# Varying a minibinder against a Streptomyces ricin B lectin domain

The target is a ricin B lectin domain-containing protein from Streptomyces, or possibly one domain of it.

Target sequence: MVNLSTGRCLDIRDGDLEQGNDVVTAPCSGSATQRWRFDTYLGVLRSAADDDFCLDSRGATDRGVGIWTCDSVHSDNGDNLRFSVGPDGTIRPDIAIETAVTPDGRHGVALRPLDGERDQRWRAGTR

Starting minibinder, 85 residues: LSVAKLRAIFEELLSDFEVFYAAYLAGEADRFGLDPEELKVVLEGYLRRMQATRDRIRAQGADVAPESARKFERYTREVAEIRSQ

In silico complex, binder last:
Amino acid sequence: MVNLSTGRCLDIRDGDLEQGNDVVTAPCSGSATQRWRFDTYLGVLRSAADDDFCLDSRGATDRGVGIWTCDSVHSDNGDNLRFSVGPDGTIRPDIAIETAVTPDGRHGVALRPLDGERDQRWRAGTR
Amino acid sequence: LSVAKLRAIFEELLSDFEVFYAAYLAGEADRFGLDPEELKVVLEGYLRRMQATRDRIRAQGADVAPESARKFERYTREVAEIRSQ
């Protein structure tokens, strides 16, 4: 997933597929950790590097964004893993649908209020 | 999530769906880097998520706005009538 303002990709920090690891922006490299598949049935974003890992809002807008095992979507905190990918290219968490995944600083991502700017818009790889 | 938050999610899903659906009907799936069949899958996914969200609201003794319910029900019938290639 490529950010339309920065040209950087949504990635897993250091490629480490571990529960709780951070999601970051990185230069696009074609790595599987930079590819995400939206599971329309569950409303989760699965990593192409490991289909058992999903994007995680961490349940609040001030904790950044990470990864967690997708099976947790069935738990009491399952809403933390649910997202919408809108026609405007925004990635919005169910826990705070008025916010979007946004680049934050050099490498970070944050959940920030929707503002209509290009830095909140993402596209799949070559598509 | 509260009824208020679930209603907000439903309305955002409905708003997103309407943009995707207008593009589908106009033959403009390429705006999203999709072919028409991929966009149809997106439409179907939105409808499933809206139904699941509505069910959670109803389980708490509430429902979505009547106008939104009418639109959702109409869209569900319309998409169900779309023929696959």

The site combines a target strand and loop running from F83 to P87, a loop carrying Y41 and G43, a hydrophobic I97, and the charged residues D79, R82, R92 and D94. The binder meets it mainly with helices 1 and 3. All structures and binding outcomes here come from computation on predicted interfaces, with nothing measured.

Every change is made in the binder. Each variant is built on the running best, initially the starting design, and compared with it.

## F20Y

What's the predicted binding outcome of F20Y?

Result: No meaningful shift. In helix 1, F20 rests against target G86 and P87. Tyrosine keeps the proline contact and trades the glycine contact for a hydrogen bond to the target's V85 backbone, while binder L1 loses touch with target D94. The gains and losses may simply cancel, and F20 stays.

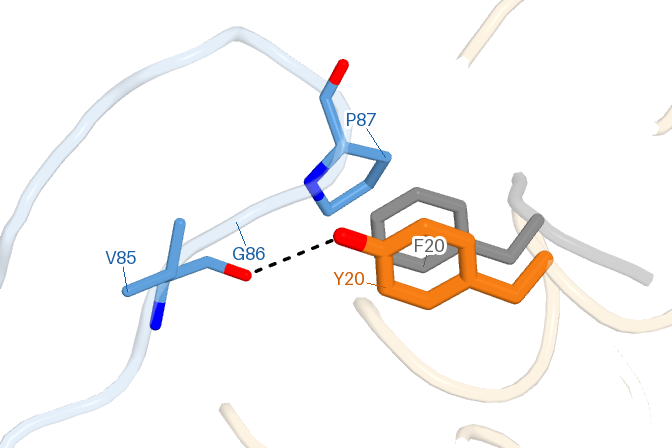
F20Y beside target V85, G86 and P87, with the old side chain gray, the new one orange and target residues blue. These views use one predicted model apiece and draw its polar contacts as dashes; only those that persist from model to model count as bonds in the text.

## I9F

Would you expect I9F to leave the target bound more firmly than the running best does?

Result: No, far less firmly in the prediction. I9, in helix 1, nestles against target D94 and I97. With phenylalanine there, the binder cannot be placed reliably. Both side chains are hydrophobic, so the likely trouble is the size and shape of the ring.

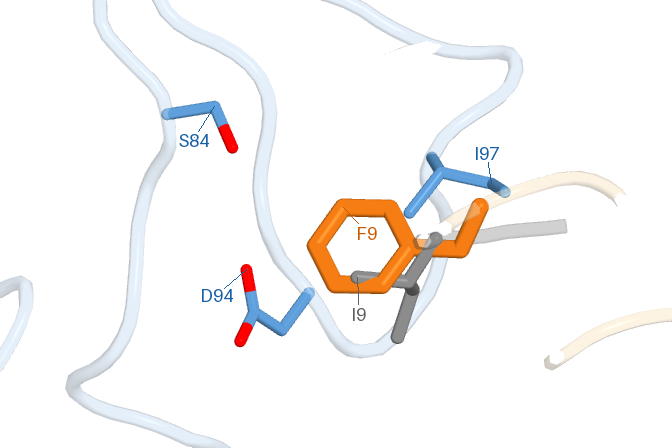
I9F with target S84, D94 and I97.

## K5R

Is the modelled interaction with the target likely to be reinforced by K5R?

Result: No, likely left as is. K5 in helix 1 only grazes target I95. Arginine reaches target E98 and forms a salt bridge, while binder L1 loses its contact with target D94. Surface salt bridges compete with water and often add little, which may be the case here.

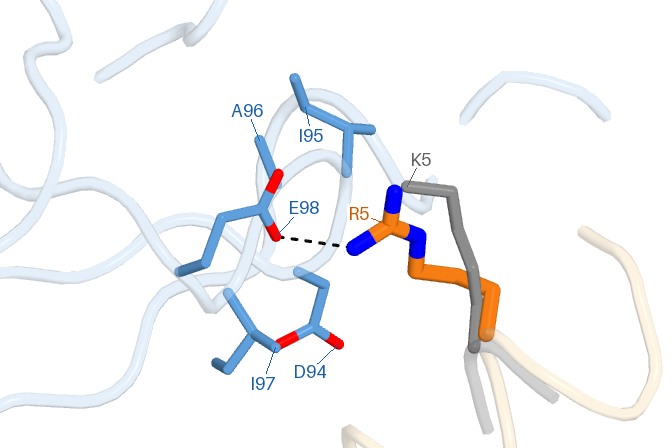
K5R beside the target stretch from D94 to E98.

## D35W

Can you tell whether D35W improves or worsens predicted binding?

Result: Neither; it looks neutral. Position 35 lies in a binder loop, and neither aspartate nor tryptophan makes lasting contact with the target. A large ring has little to offer without a surface to lie against.

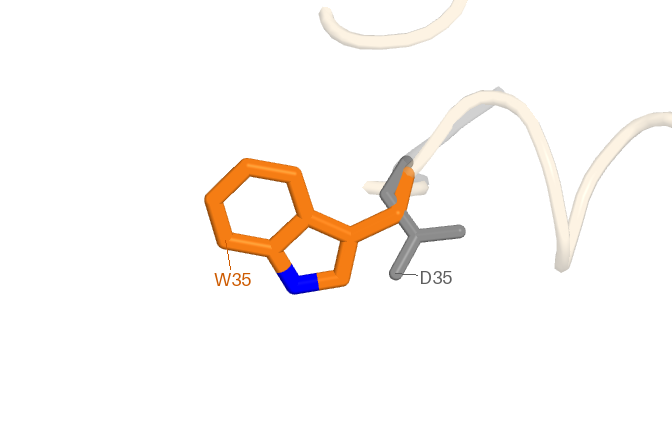
D35W, with no target residue near enough to draw.

## D35Y

What does D35Y do to computed binding?

Result: Nothing meaningful. Tyrosine at this loop position finds no steady partner on the target either. An acid and two different aromatics fare alike, suggesting that the position lies outside the working interface.

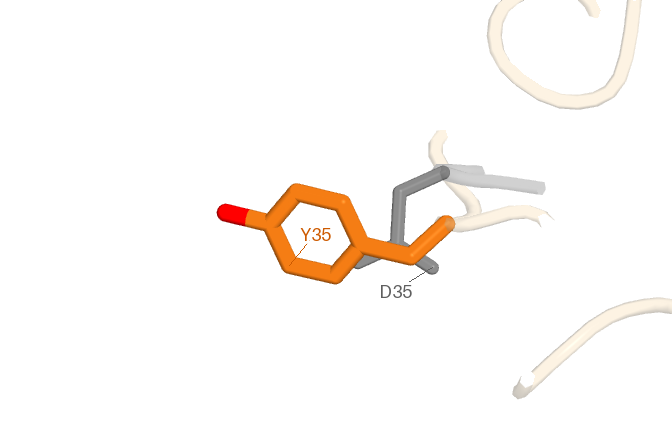
D35Y, with no target residue within drawing range.

## R49F

With R49F, is the target predicted to be held more firmly than by the running best?

Result: No, far less firmly. From helix 3, R49 lies against target G43, hydrogen bonds to the target's F83 backbone and forms a salt bridge with target D94. Phenylalanine can supply neither polar interaction, which probably explains why this variant has no dependable bound arrangement.

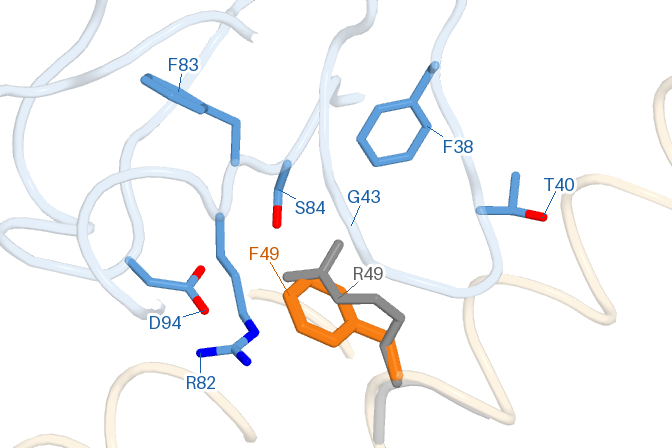
R49F laid onto the earlier design's pose, with target residues including G43, F83 and D94.

## G33E and L34D

Are G33E and L34D together likely to reinforce the modelled interaction?

Result: No, they likely leave it as is. These binder loop positions have no persistent contact with the target before or after. The added negative charges appear to be tolerated because they sit away from the contact surface.

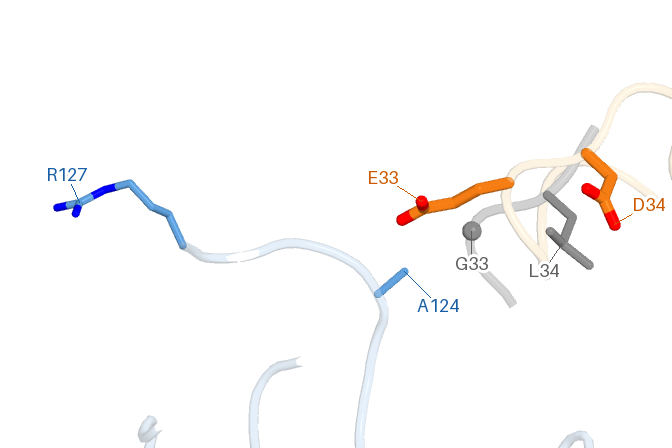
G33E and L34D with target A124 and R127.

## R56H

Does R56H improve or worsen predicted binding to the target?

Result: It worsens it. R56 in helix 3 forms a salt bridge with target D79, although it also sits near the positive target R82. The shorter, mostly neutral histidine engages neither. The salt bridge is apparently worth more than relief from the nearby like charge.

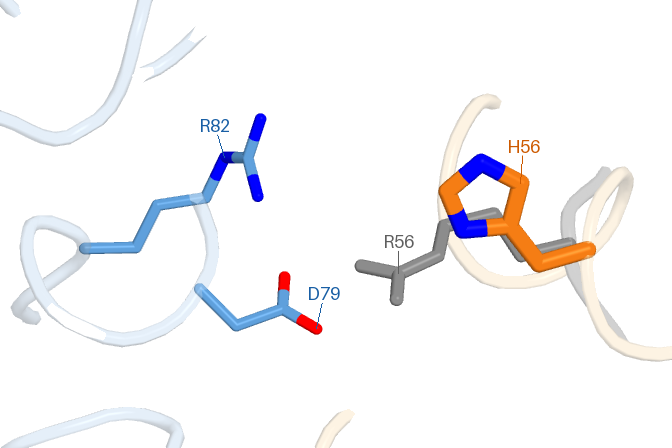
R56H with target D79 and R82.

## F32Y

What binding outcome is expected from F32Y?

Result: No meaningful shift. F32 reaches from helix 2 to target P87, and tyrosine does the same. Aromatic rings sit well against proline, and the shared ring seems to matter more than the added hydroxyl.

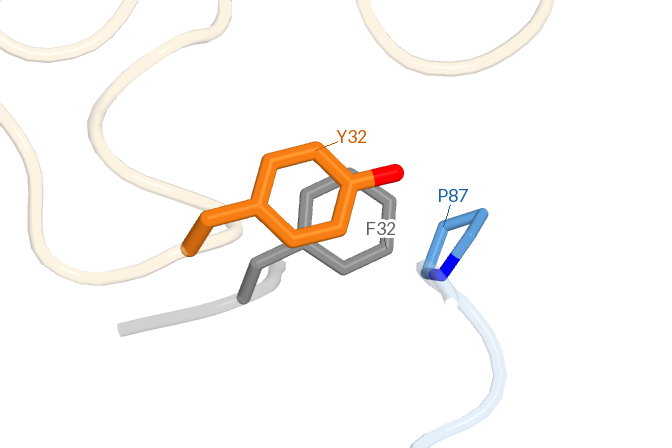
F32Y beside target P87.

## V19Y

Does V19Y give a firmer predicted hold on the target than the running best has?

Result: No, a far weaker one. Both valine and tyrosine at this helix 1 position touch target P87. With tyrosine, however, binder F32 loses its own contact with that proline, while binder R49 gains one with target Y41. The larger side chain may crowd the group around the proline, though the contacts do not fully explain so large a drop.

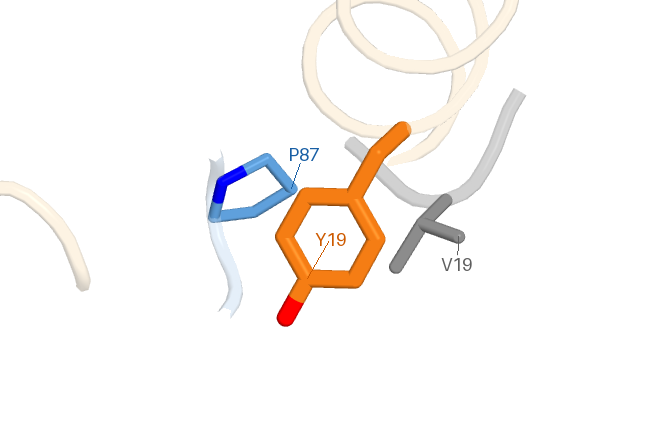
V19Y beside target P87.

## L1K and F20N

Is the computed interaction likely to be reinforced by L1K with F20N?

Result: No, likely undermined severely. L1, at the binder's N terminus, lies against target D79 and D94, and F20 covers target G86 and P87. With both made polar, no trustworthy placement of the binder emerges. Lost nonpolar packing is a plausible cause, but the blame cannot be assigned to either change alone.

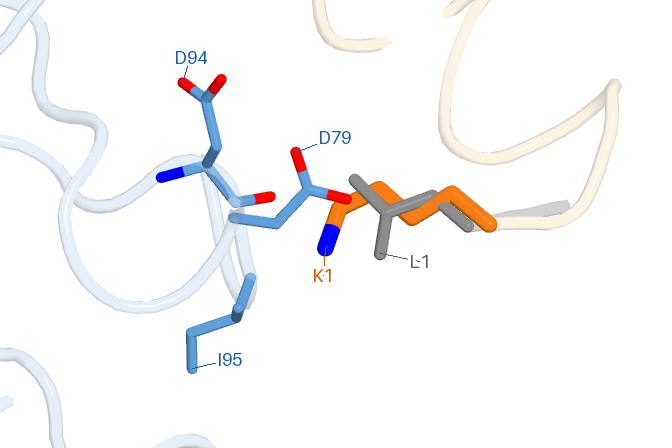
L1K laid onto the earlier design's pose, with target D79, D94 and I95.

## L1Y

Can you tell whether L1Y makes predicted binding better or worse?

Result: Worse. Tyrosine keeps the terminal leucine's contacts with target D79 and D94, adds one with target I95 and hydrogen bonds to that residue's backbone. Binder K5 also settles against target I95. These contacts do not explain the decline, a reminder that a busier interface need not be a better one.

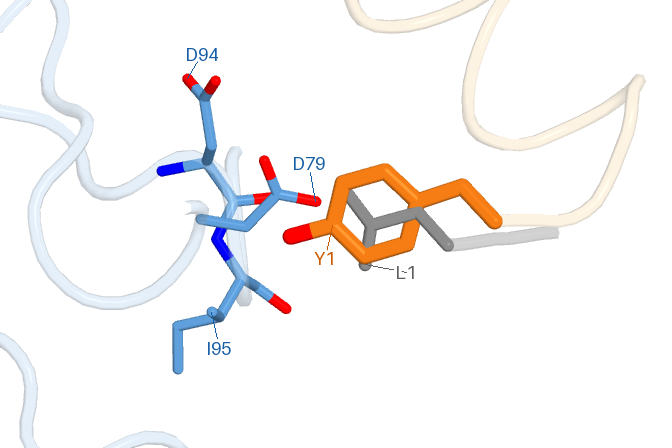
L1Y with target D79, D94 and I95.

## D16V and F20W

What's the modelled binding outcome of D16V combined with F20W?

Result: A reduction. In helix 1, D16 touches target P87 and forms a salt bridge with target R92, whereas valine only brushes target V85 and G86. W20 retains the phenylalanine's contacts and hydrogen bonds to the target's V85 backbone.

Elsewhere, binder E12, V42 and Y46 gain packing against target R92, T40 and F38 respectively, while binder L1 parts from target D94 and binder I9 from target I97. Poorer contact at position 16 may contribute, but its effect cannot be separated from that of the bulkier tryptophan.

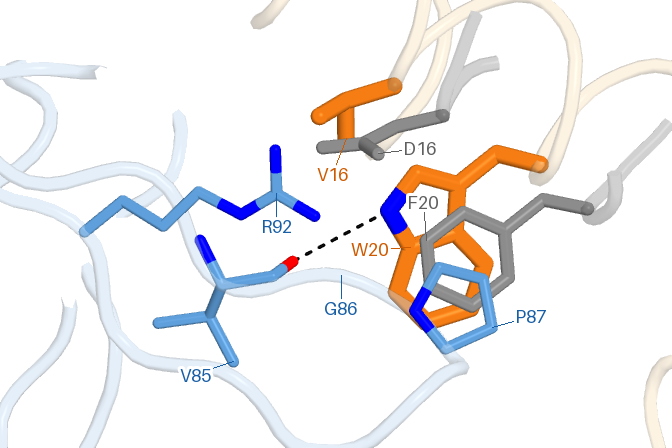
D16V and F20W with target V85, G86, P87 and R92.

## I9Q and D16Y

Would you expect I9Q and D16Y to leave the target bound more firmly than the running best does?

Result: No, far less firmly by prediction. Glutamine puts a polar group where I9 meets target D94 and I97, and tyrosine puts a large ring where D16 meets target P87 and R92. The binder's position becomes too uncertain to read new contacts. Either helix 1 change could be responsible, although I9F already suggests that position 9 is sensitive.

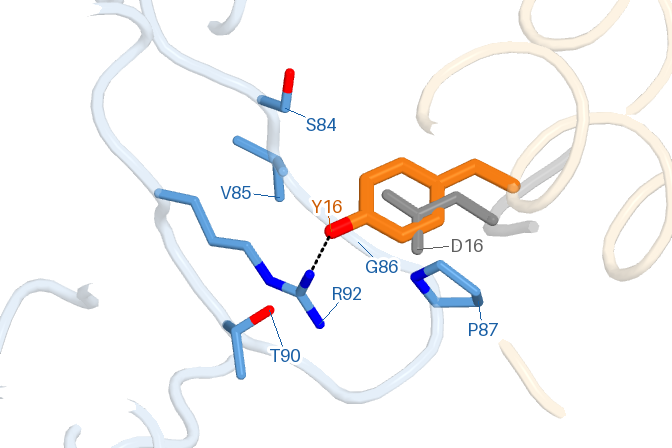
D16Y with target residues including G86, P87 and R92.

## R48A

Is R48A likely to reinforce the predicted interaction with the target?

Result: Yes, likely reinforced. R48 in helix 3 leans on target Y41. Alanine keeps that contact with just a methyl group, and the neighbouring binder R49 now touches the same tyrosine. Removing a long, flexible side chain may let the target's ring fit more comfortably against the helix. R48A is carried forward, and this variant replaces the starting design as the running best.

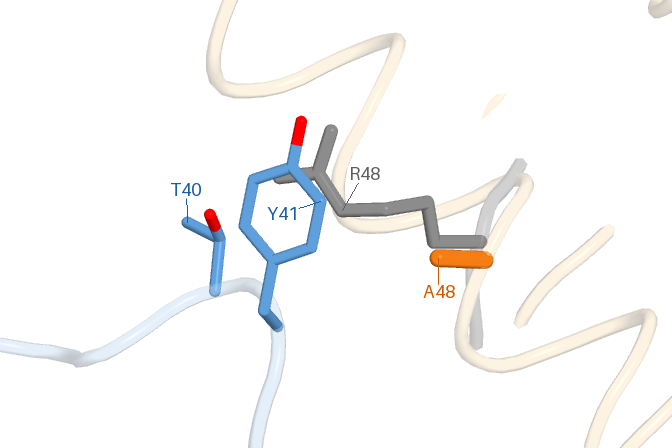
R48A beside target T40 and Y41.

## E12T and D16H

Do E12T and D16H together improve or worsen computed binding?

Result: They improve it. Both helix 1 acids give up their salt bridges with target R92. T12 keeps the contact with target I97, while H16 lies against target G86 as well as P87. A modest, flat ring may suit the exposed backbone at a glycine, and acids are costly to strip of water. Neither change is tested alone, so they share the credit, and both join R48A in the running best.

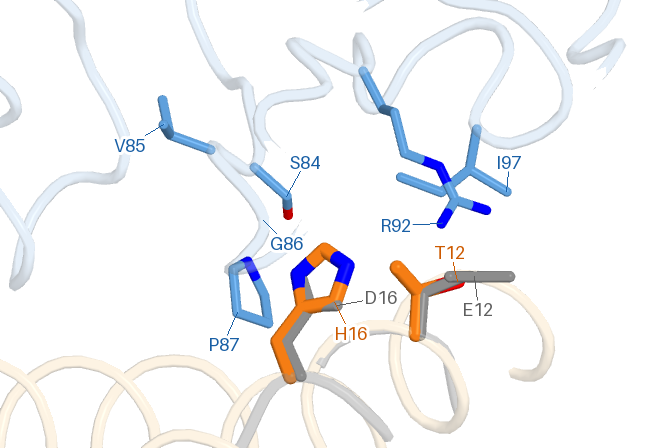
E12T and D16H with target residues including G86, P87, R92 and I97.

## Y46T

What's the predicted binding outcome of Y46T?

Result: A large improvement. Y46 in helix 3 hydrogen bonds to the target's V85 backbone. Threonine gives up that bond and only skims target T40, so its own contacts do not account for the gain. One possibility is that removing the bulky ring lets the rest of the interface seat better. Y46T is carried forward.

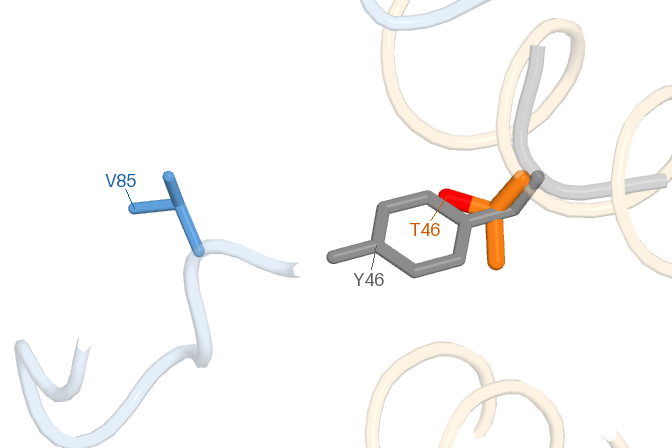
Y46T with target V85.

## The final design

The best design overall carries E12T, D16H, Y46T and R48A. It is predicted to bind far better than the start, and its interface is modelled with confidence.

Final sequence: LSVAKLRAIFETLLSHFEVFYAAYLAGEADRFGLDPEELKVVLEGTLARMQATRDRIRAQGADVAPESARKFERYTREVAEIRSQ

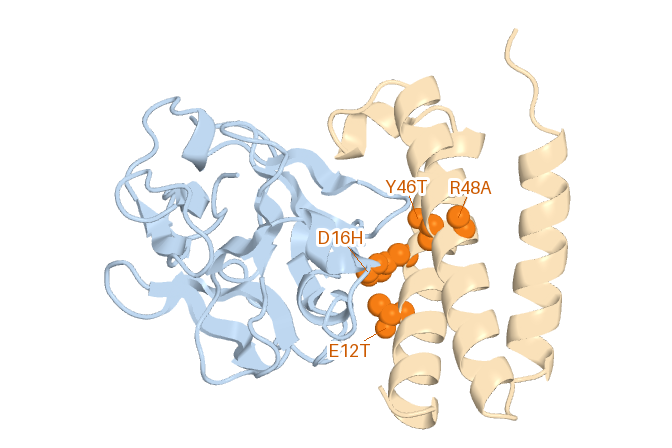
The whole final complex, with the target pale blue, the binder pale orange and the side chains that differ from the start as orange spheres.

## What this target wants from a binder

On binder helix 3, the predictions favor arginines facing the target's acids. R49 pairs with target D94, hydrogen bonds to the target's F83 backbone and lies against target Y41 and G43, while R56 pairs with target D79. Nearby, they favor small side chains: alanine at 48 against target Y41, and threonine at 46. Binder V42 adds a contact with target T40.

On helix 1, they favor isoleucine at 9 against target D94 and I97, and the combination of T12 and H16. In the final complex, binder T12 hydrogen bonds to target R92, and binder K5 to the target's I95 backbone. Target P87 is surrounded by binder H16, V19, F20 and, from helix 2, F32. This cluster does well with a compact residue at 19 and aromatic rings at 20 and 32, where tyrosine is tolerated at either. At the N terminus, leucine is preferred to tyrosine.

The predictions argue against large rings at binder positions 9 and 19, and against giving up the arginines at 49 and 56. The changes tried in the binder loop from 33 to 35 bring no benefit. An extra hydrogen bond or salt bridge is no guarantee of progress either: on this surface, predicted binding can improve when such a bond is given up, apparently in exchange for a better fit.